Target, the phosphocarrier protein HPr of the Bacillota phosphotransferase system: MKELQYVIKDSAGIHARPAGLLVKKAAEFSSKITLKKDGKSADARRLFAIMGLGAKQGENLTIEIDGADEDAAAEAFQAFLAENL

Starting binder, a nanobody (VHH) of 124 residues: EVQLVESGGGLVQPGGSLRLSCAASGRTLGTYEMGWYRQAPGKGRELVAGISSDTGAKGYADSVKGRFTISRDNAKNTLYLQMNSLRPEDTAVYYCAFIDTYPAGGRYKLVVYWGQGTLVTVSS

Structure prediction before any mutation:
Amino acid sequence: MKELQYVIKDSAGIHARPAGLLVKKAAEFSSKITLKKDGKSADARRLFAIMGLGAKQGENLTIEIDGADEDAAAEAFQAFLAENL
Amino acid sequence: EVQLVESGGGLVQPGGSLRLSCAASGRTLGTYEMGWYRQAPGKGRELVAGISSDTGAKGYADSVKGRFTISRDNAKNTLYLQMNSLRPEDTAVYYCAFIDTYPAGGRYKLVVYWGQGTLVTVSS
């Protein structure tokens, strides 16, 4: 299992556009990818669950990645988060 | 197979309200999401609002936050969209979507089932 920590920079948080891009990125991997914030969790393949986290600028997001391709997924997600959130 | 039947569209004045309904039937395996998308003439289909079946988490497009409210009746498997303070820019065909994700071929496959749409026209 891999775990990432990311502080959100986007002024609108995880809104519809970055949420949609995140779902597409997550679907590229076989690993289970879970986003966590303040005790809530969302499967990274589920658009409305992600948006419903209510993640805002300045908040810390935990990304758990578990599967056969977890190393590749973690690398891709680090780049995705830096570029889009 | 999932079947979706939308209703509640119509002609309304700016500032008015409408309530859309989407009844879902057929096979519903696992966890899923339901939502509303819309397509204005000459434009692409865009997200409006949605809800997760397992957690009840809701998401809204920025353009509708504070004006639209999504809800679901789990017993009837029916999704609702309450649209208030309607603007001419909200004019579109509104589509119900049922979104499912399942493992396939070493990754995940996302499948979206669409209704036939219900027209909402906001005009003086």

The site on HPr took in the loop residues Arg45 and Arg46, the helical stretch from Leu47 to Gly52, and a neighboring patch from Val23 to Ser30. In the starting design, binder Glu33 in CDR1 packed against target Arg46, Leu47 and Phe48 and hydrogen-bonded to the backbone of Leu47, Phe48 and Ala49. Binder Thr31 hydrogen-bonded to Arg46, and the binder's own Leu47, a framework residue, lay against target Leu47, Phe48 and Met51. From CDR3, Thr101 met target Arg45, Arg107 met Glu28, and Tyr108 met Ser30 and Arg45.

Every structure and outcome here was computed, and none was measured. Residues are numbered sequentially along each chain, without an antibody numbering scheme. All edits were to the binder, and each variant was built on and compared with the running best, initially the starting design.

## Variant 1: position 52

The predicted outcome of p.Ser52Asp was no real change in binding to the target. In CDR2, Ser52 had only grazed target Arg46, Phe48 and Ala49, whereas aspartate formed a salt bridge with Arg46. Binder Thr31 and Asp54 also settled against that arginine. However, binder Glu33 lost its hydrogen bond to Ala49 and the two Leu47 residues parted, so gains and losses may have cancelled. The edit was not kept.

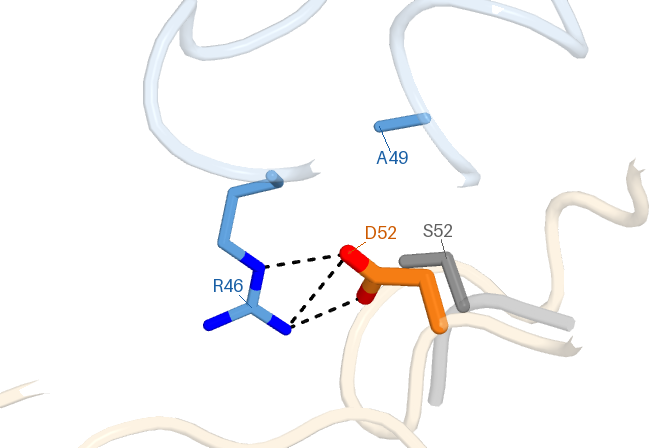
The edit p.Ser52Asp near target Arg46 and Ala49, with the old side chain gray, the new one orange and target residues blue, as in all close-ups. Here and below, any dashes link polar atoms that lie close in one sampled model; the text goes by what most predictions agree on, which may be fewer bonds.

## Variant 2: positions 57, 101 and 112

Together, p.Ala57Phe, p.Thr101Leu and p.Val112Asp strongly disfavored predicted binding. Ala57 in CDR2 had brushed target Phe48, Ala49 and Gly52. In CDR3, Thr101 had rested on Arg45, while Val112 had no lasting target contact. The variant could not be placed reliably on HPr, so no single edit could be blamed, and all were dropped.

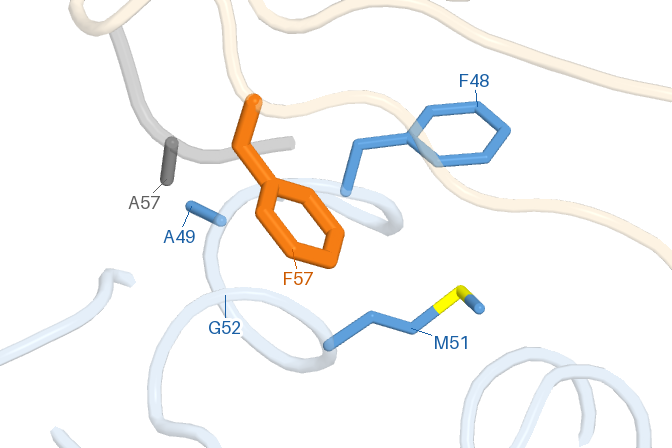
The edit p.Ala57Phe beside target Phe48, Ala49, Met51 and Gly52.

## Variant 3: positions 50, 108 and 110

Against the target, p.Gly50Leu, p.Tyr108Gly and p.Leu110Met made for a much worse binder in the prediction. Gly50 in CDR2 had lain at the edge of target Phe48, Tyr108 against Ser30 and Arg45, and Leu110 in CDR3 just within reach of Val23. No dependable complex emerged. Added bulk at 50 and the missing ring at 108 were both plausible causes, and the set was discarded.

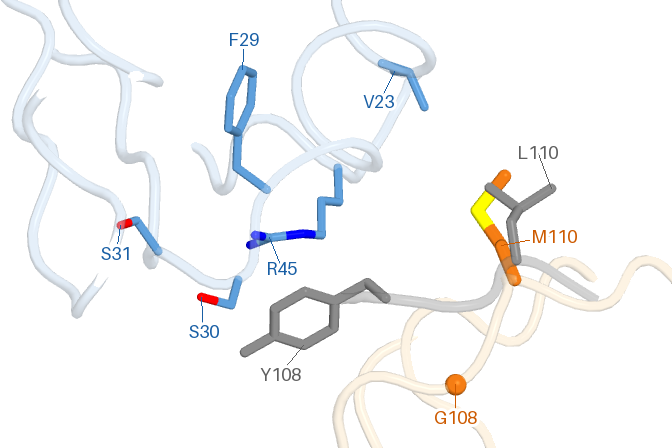
The edits p.Tyr108Gly and p.Leu110Met, laid onto the earlier design's pose, with target Val23, Phe29, Ser30, Ser31 and Arg45.

## Variant 4: position 59

The computed outcome of p.Gly59Val was a gain in binding. Glycine at this CDR2 position had scarcely reached target Phe48 and Met51, but valine packed against both, probably sheltering their nonpolar surfaces from water. Binder Ser52 and Ile99 also closed onto Phe48, and Asp54 onto Arg46, although the two Leu47 residues separated. This variant became the running best.

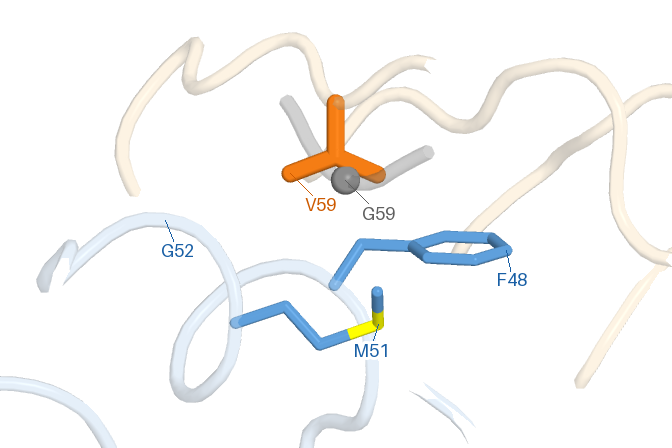
The edit p.Gly59Val with target Phe48, Met51 and Gly52.

## Variant 5: position 33

Within CDR1, p.Glu33Gly heavily disfavored modelled binding. Glutamate had packed along target Arg46 to Phe48 and hydrogen-bonded to the backbone of Leu47 to Ala49. Backbone NH groups at the start of a helix lack partners within it and suit a carboxylate well. Glycine offered no such group, which likely explains why no convincing complex formed. Glu33 stayed.

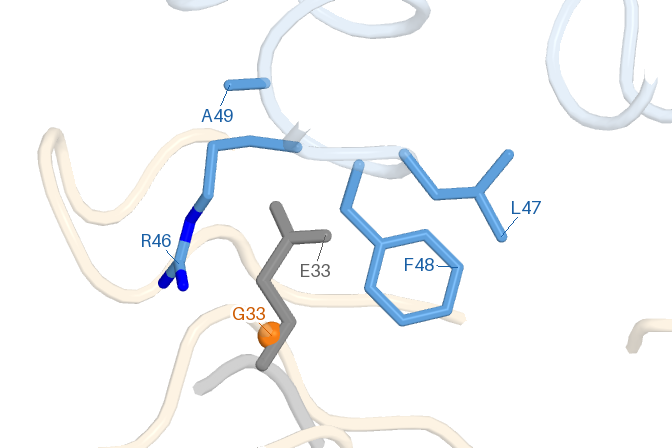
The edit p.Glu33Gly, laid onto the earlier design's pose, with target Arg46, Leu47, Phe48 and Ala49.

## Variant 6: position 59

The edit p.Val59Thr made for a far poorer predicted binder. Threonine still touched target Met51 but lost valine's contact with Phe48. The two side chains have nearly the same shape, with a hydroxyl replacing a methyl, so the result suggested that this spot needed nonpolar character. Valine was retained.

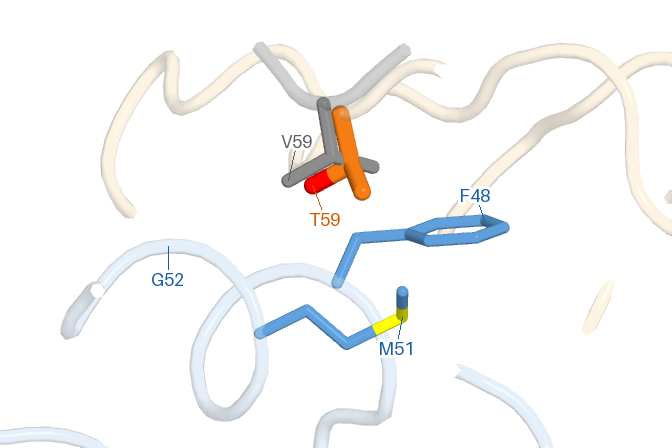
The edit p.Val59Thr near target Phe48, Met51 and Gly52.

## Variant 7: positions 54, 59 and 108

The predicted outcome of combining p.Asp54Trp, p.Val59Trp and p.Tyr108Trp was a large loss of binding. In the running best, Asp54 in CDR2 formed a salt bridge with target Arg46, and Val59 covered Phe48 and Met51. Tyr108 lay against Ala27, Ser30 and Arg45, with a backbone-to-backbone hydrogen bond to Ala27. The variant had no reliable placement, perhaps through crowding or the lost charge, and was set aside.

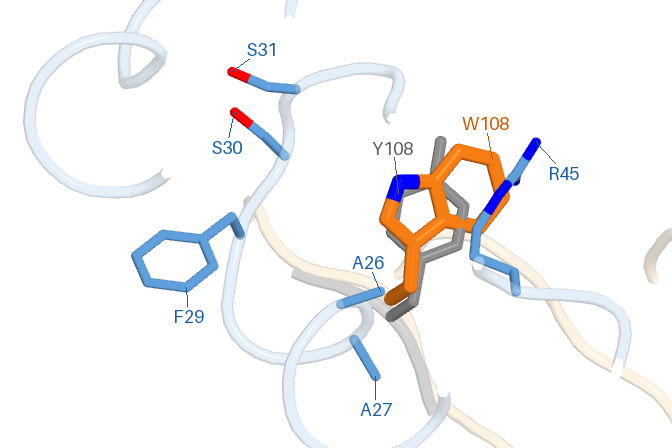
The edit p.Tyr108Trp with target Ala26, Ala27, Phe29, Ser30, Ser31 and Arg45.

## Variant 8: positions 33, 52 and 101

As a group, p.Glu33Asn, p.Ser52Asn and p.Thr101Ile sharply disfavored computed binding. Glu33 had held the start of the target helix, Ser52 had rested on Phe48 and Ala49, and Thr101 had hydrogen-bonded to the backbone of Arg45. Asparagine lacks glutamate's charge and reach, and isoleucine lacks threonine's hydroxyl. With no trustworthy complex, the effects could not be separated, and none of the edits was kept.

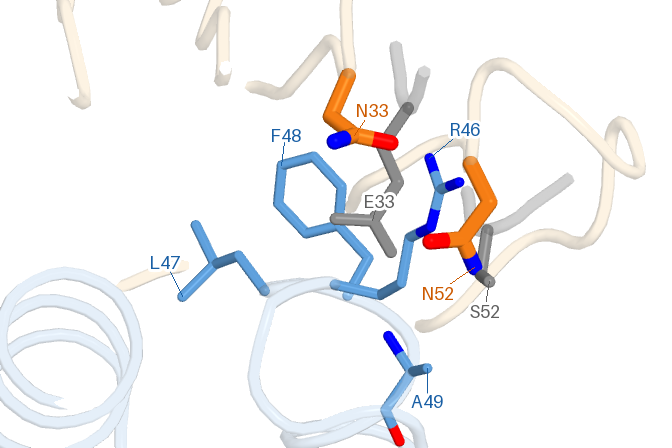
The edits p.Glu33Asn and p.Ser52Asn beside target Arg46, Leu47, Phe48 and Ala49.

## Variant 9: positions 32, 52 and 54

The edits p.Tyr32Glu, p.Ser52Arg and p.Asp54Glu made for a much worse modelled binder. The backbone of Tyr32 in CDR1 had hydrogen-bonded to target Arg46, Asp54 had paired with its charge, and Ser52 had sat against Phe48 and Ala49. The variant found no credible position on HPr and was dropped. A long, positive side chain at 52 may have clashed with Arg46, but that edit was not tested alone.

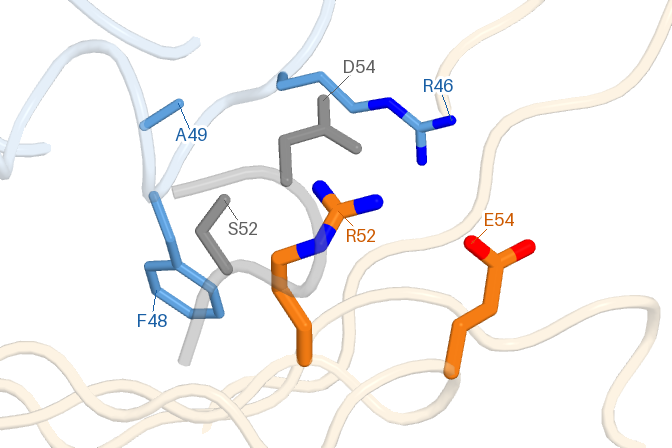
The edits p.Ser52Arg and p.Asp54Glu near target Arg46, Phe48 and Ala49.

## Variant 10: position 33

The predicted outcome of p.Glu33Asp was a loss of binding. Aspartate kept contact with target Phe48 but lost the packing on Arg46 and Leu47 and the hydrogen bonds to the helix backbone. Binder Thr31 also stopped hydrogen-bonding to Arg46. The charge was unchanged, so a side chain one methylene shorter apparently could not reach its partners. Glutamate remained.

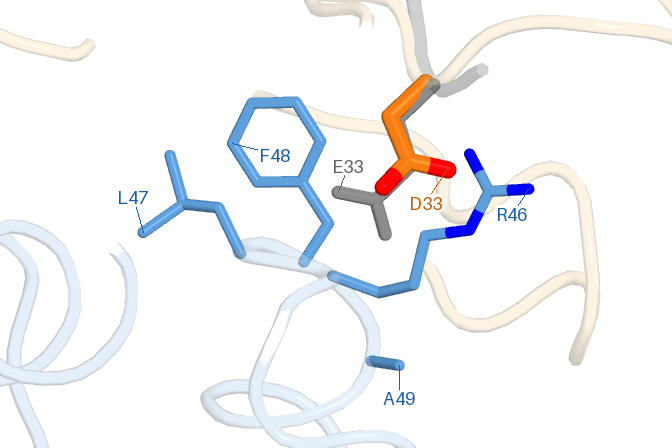
The edit p.Glu33Asp with target Arg46, Leu47, Phe48 and Ala49.

## Variant 11: position 50

On its own, p.Gly50Leu strongly disfavored predicted binding. Glycine had made only glancing contact with target Phe48, and with leucine there was no dependable complex. The absence of a side chain may have left room for the Phe48 ring. This edit, again discarded, could have accounted for the loss in variant 3 by itself.

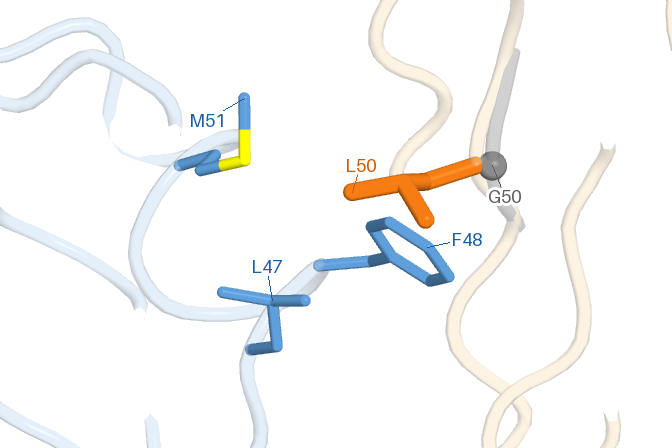
The edit p.Gly50Leu, laid onto the earlier design's pose, with target Leu47, Phe48 and Met51.

## Variant 12: position 59

Against the target, p.Val59Met made for a worse computed binder. Methionine touched target Phe48 and Met51 just as valine had, but binder Ser52 lost its packing on Phe48. The longer, more flexible side chain may have disturbed the fit of CDR2 around the ring. Val59 stayed in place.

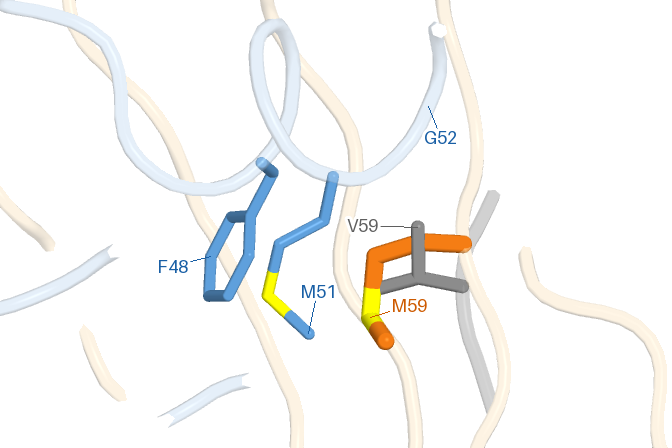
The edit p.Val59Met beside target Phe48, Met51 and Gly52.

## Variant 13: positions 51, 52 and 99

The modelled outcome of p.Ile51Leu, p.Ser52Asp and p.Ile99Leu together was a gain in binding. In CDR2, Leu51 only skimmed target Phe48, as isoleucine had. Asp52 kept serine's packing on Phe48 and Ala49 and added a salt bridge with Arg46. In CDR3, Leu99 reached target Leu47 as well as Phe48. Meanwhile, binder Asp54 let go of Arg46, and Thr31 lost its backbone hydrogen bond to it.

Asp52 alone had been neutral in the starting design, and nothing isolated the source of this gain. All three edits passed into the new running best.

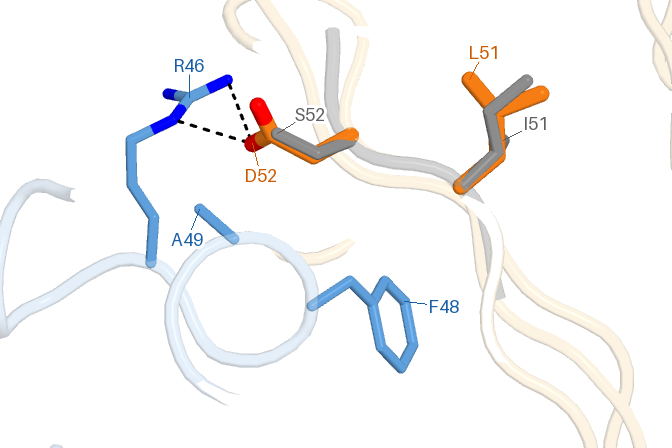
The edits p.Ser52Asp and p.Ile51Leu with target Arg46, Phe48 and Ala49.

## Variant 14: position 31

Within CDR1, p.Thr31Arg favored predicted binding. Threonine by then only grazed target Arg46, and arginine put a like charge close to it, which would normally be a cost. Binder Asp54 regained its packing and salt bridge with Arg46, while Glu33 lost its hydrogen bond to Ala49. The benefit may have been indirect, since the contacts of Arg31 itself did not explain it. This variant became the running best.

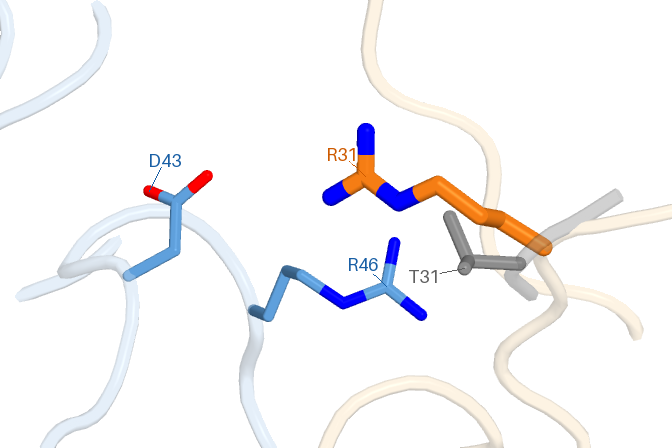
The edit p.Thr31Arg near target Asp43 and Arg46.

## Variant 15: position 35

The edit p.Gly35Val made for a far worse predicted binder. Like Gly50, this CDR1 glycine had been only just in touch with target Phe48, and adding a side chain left no reliable complex. Valine may have taken space needed by the ring or strained the nanobody's own fold. Glycine was kept.

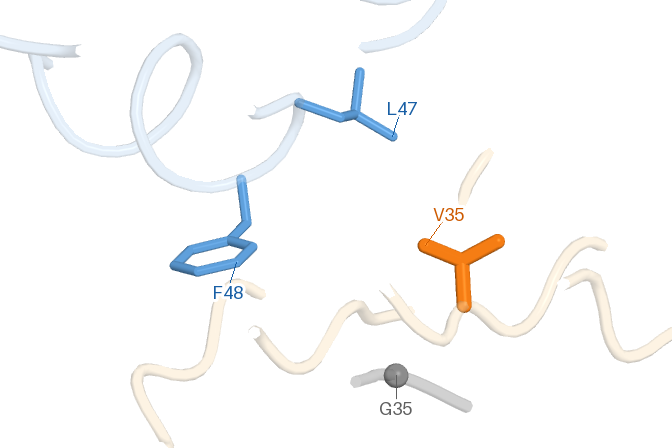
The edit p.Gly35Val with target Leu47 and Phe48.

## Variant 16: position 107

The computed outcome of p.Arg107Asn was a large loss of binding. Asparagine still lay against target Glu28, and binder Glu33 recovered its hydrogen bond to Ala49, but binder Leu110 lost its packing on Val23, Lys24 and Ala27. Arginine's length or its charge near Glu28 may have helped hold CDR3 against that helix. Arg107 was retained.

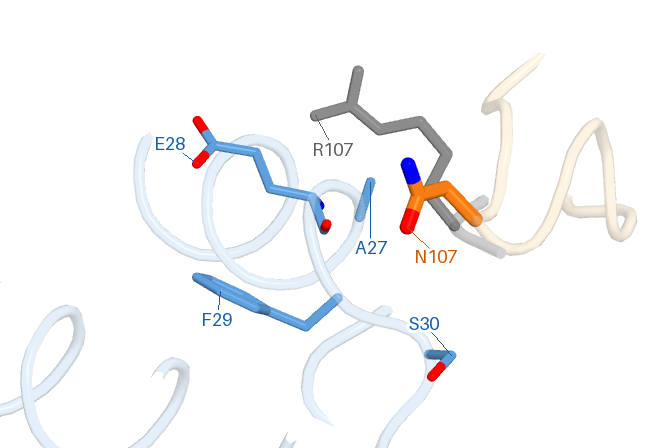
The edit p.Arg107Asn beside target Ala27, Glu28, Phe29 and Ser30.

## Variant 17: position 108

Within CDR3, p.Tyr108Trp disfavored modelled binding. Tryptophan preserved tyrosine's backbone hydrogen bond to target Ala27 and its packing on Ala27 and Arg45. It added a hydrogen bond to the backbone of Phe29 but gave up Ser30, and binder Asp54 lost its salt bridge with Arg46. The larger ring may have shifted the binder enough to outweigh the new bond. Tyrosine stayed.

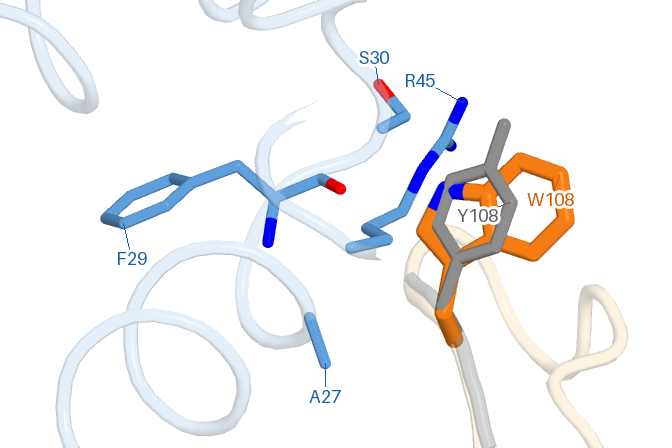
The edit p.Tyr108Trp with target Ala27, Phe29, Ser30 and Arg45.

## Variant 18: position 59

Against the target, p.Val59Leu made for a much poorer predicted binder. Leucine still packed on target Phe48 and Met51, yet binder Asp52 lifted away from Phe48 and Ala49, and Leu110 from Lys24. As with methionine, a side chain larger than valine seemed to keep its own contacts at the expense of others. The edit was dropped.

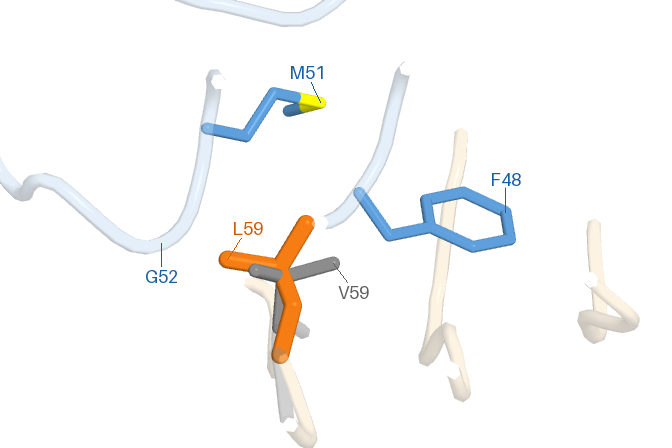
The edit p.Val59Leu near target Phe48, Met51 and Gly52.

## Variant 19: position 33

The predicted outcome of p.Glu33His was a large loss of binding. Glutamate had packed along target Arg46 to Phe48 and hydrogen-bonded to the backbone of Leu47 and Phe48, whereas histidine gave no credible complex. Its bulky, mostly neutral ring presumably could not replace a carboxylate on a slender side chain. Glu33 remained.

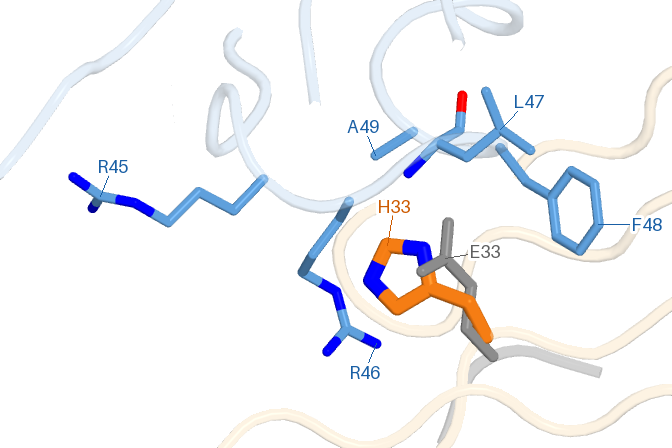
The edit p.Glu33His, laid onto the earlier design's pose, with target Arg45, Arg46, Leu47, Phe48 and Ala49.

## The final design

The best design overall was variant 14, carrying p.Thr31Arg, p.Ile51Leu, p.Ser52Asp, p.Gly59Val and p.Ile99Leu. It was predicted to bind far better than the starting design, and its interface was modelled with confidence.

Final sequence: EVQLVESGGGLVQPGGSLRLSCAASGRTLGRYEMGWYRQAPGKGRELVAGLDSDTGAKVYADSVKGRFTISRDNAKNTLYLQMNSLRPEDTAVYYCAFLDTYPAGGRYKLVVYWGQGTLVTVSS

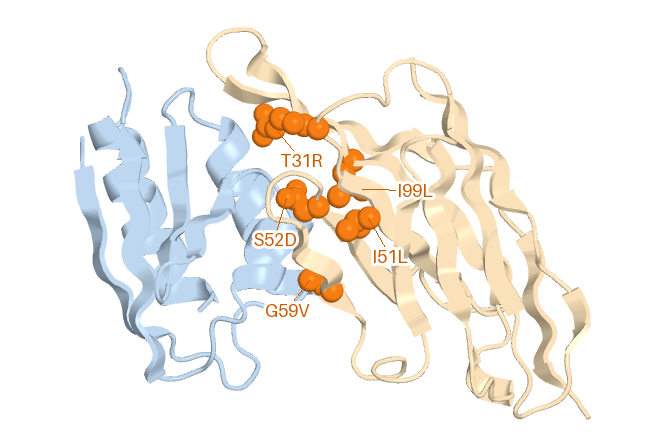
The whole final complex, with the target pale blue, the binder pale orange and the side chains that differ from the start as orange spheres.

## What this target wants from a binder

The predictions favored glutamate at binder position 33, apparently for the charge and reach to meet the backbone of target Leu47 and Phe48. Glycine, aspartate and histidine all fared worse. Beside it, target Arg46 paired with binder Asp52 and Asp54 and hydrogen-bonded to the backbone of Tyr32. Arginine was favored at binder position 31 despite the like charge, for reasons that remained unclear.

Around target Leu47, Phe48 and Met51, the predictions favored a close nonpolar fit, supplied by binder Leu47, Val59 and Leu99, although Leu99 was never tested alone. Position 59 suited compact, hydrophobic valine better than glycine, polar threonine, or the larger methionine and leucine. Positions 35 and 50 were best left as glycine, since the side chain tried at each was very costly.

In CDR3, the predictions favored Arg107 over asparagine beside target Glu28, and Tyr108 over tryptophan against Ala27, Ser30 and Arg45. Binder Thr101 on Arg45 and Leu110 on Val23, Lys24 and Ala27 completed that side. The changes to avoid were those that replaced Glu33, crowded Phe48 or drew CDR3 away from the target.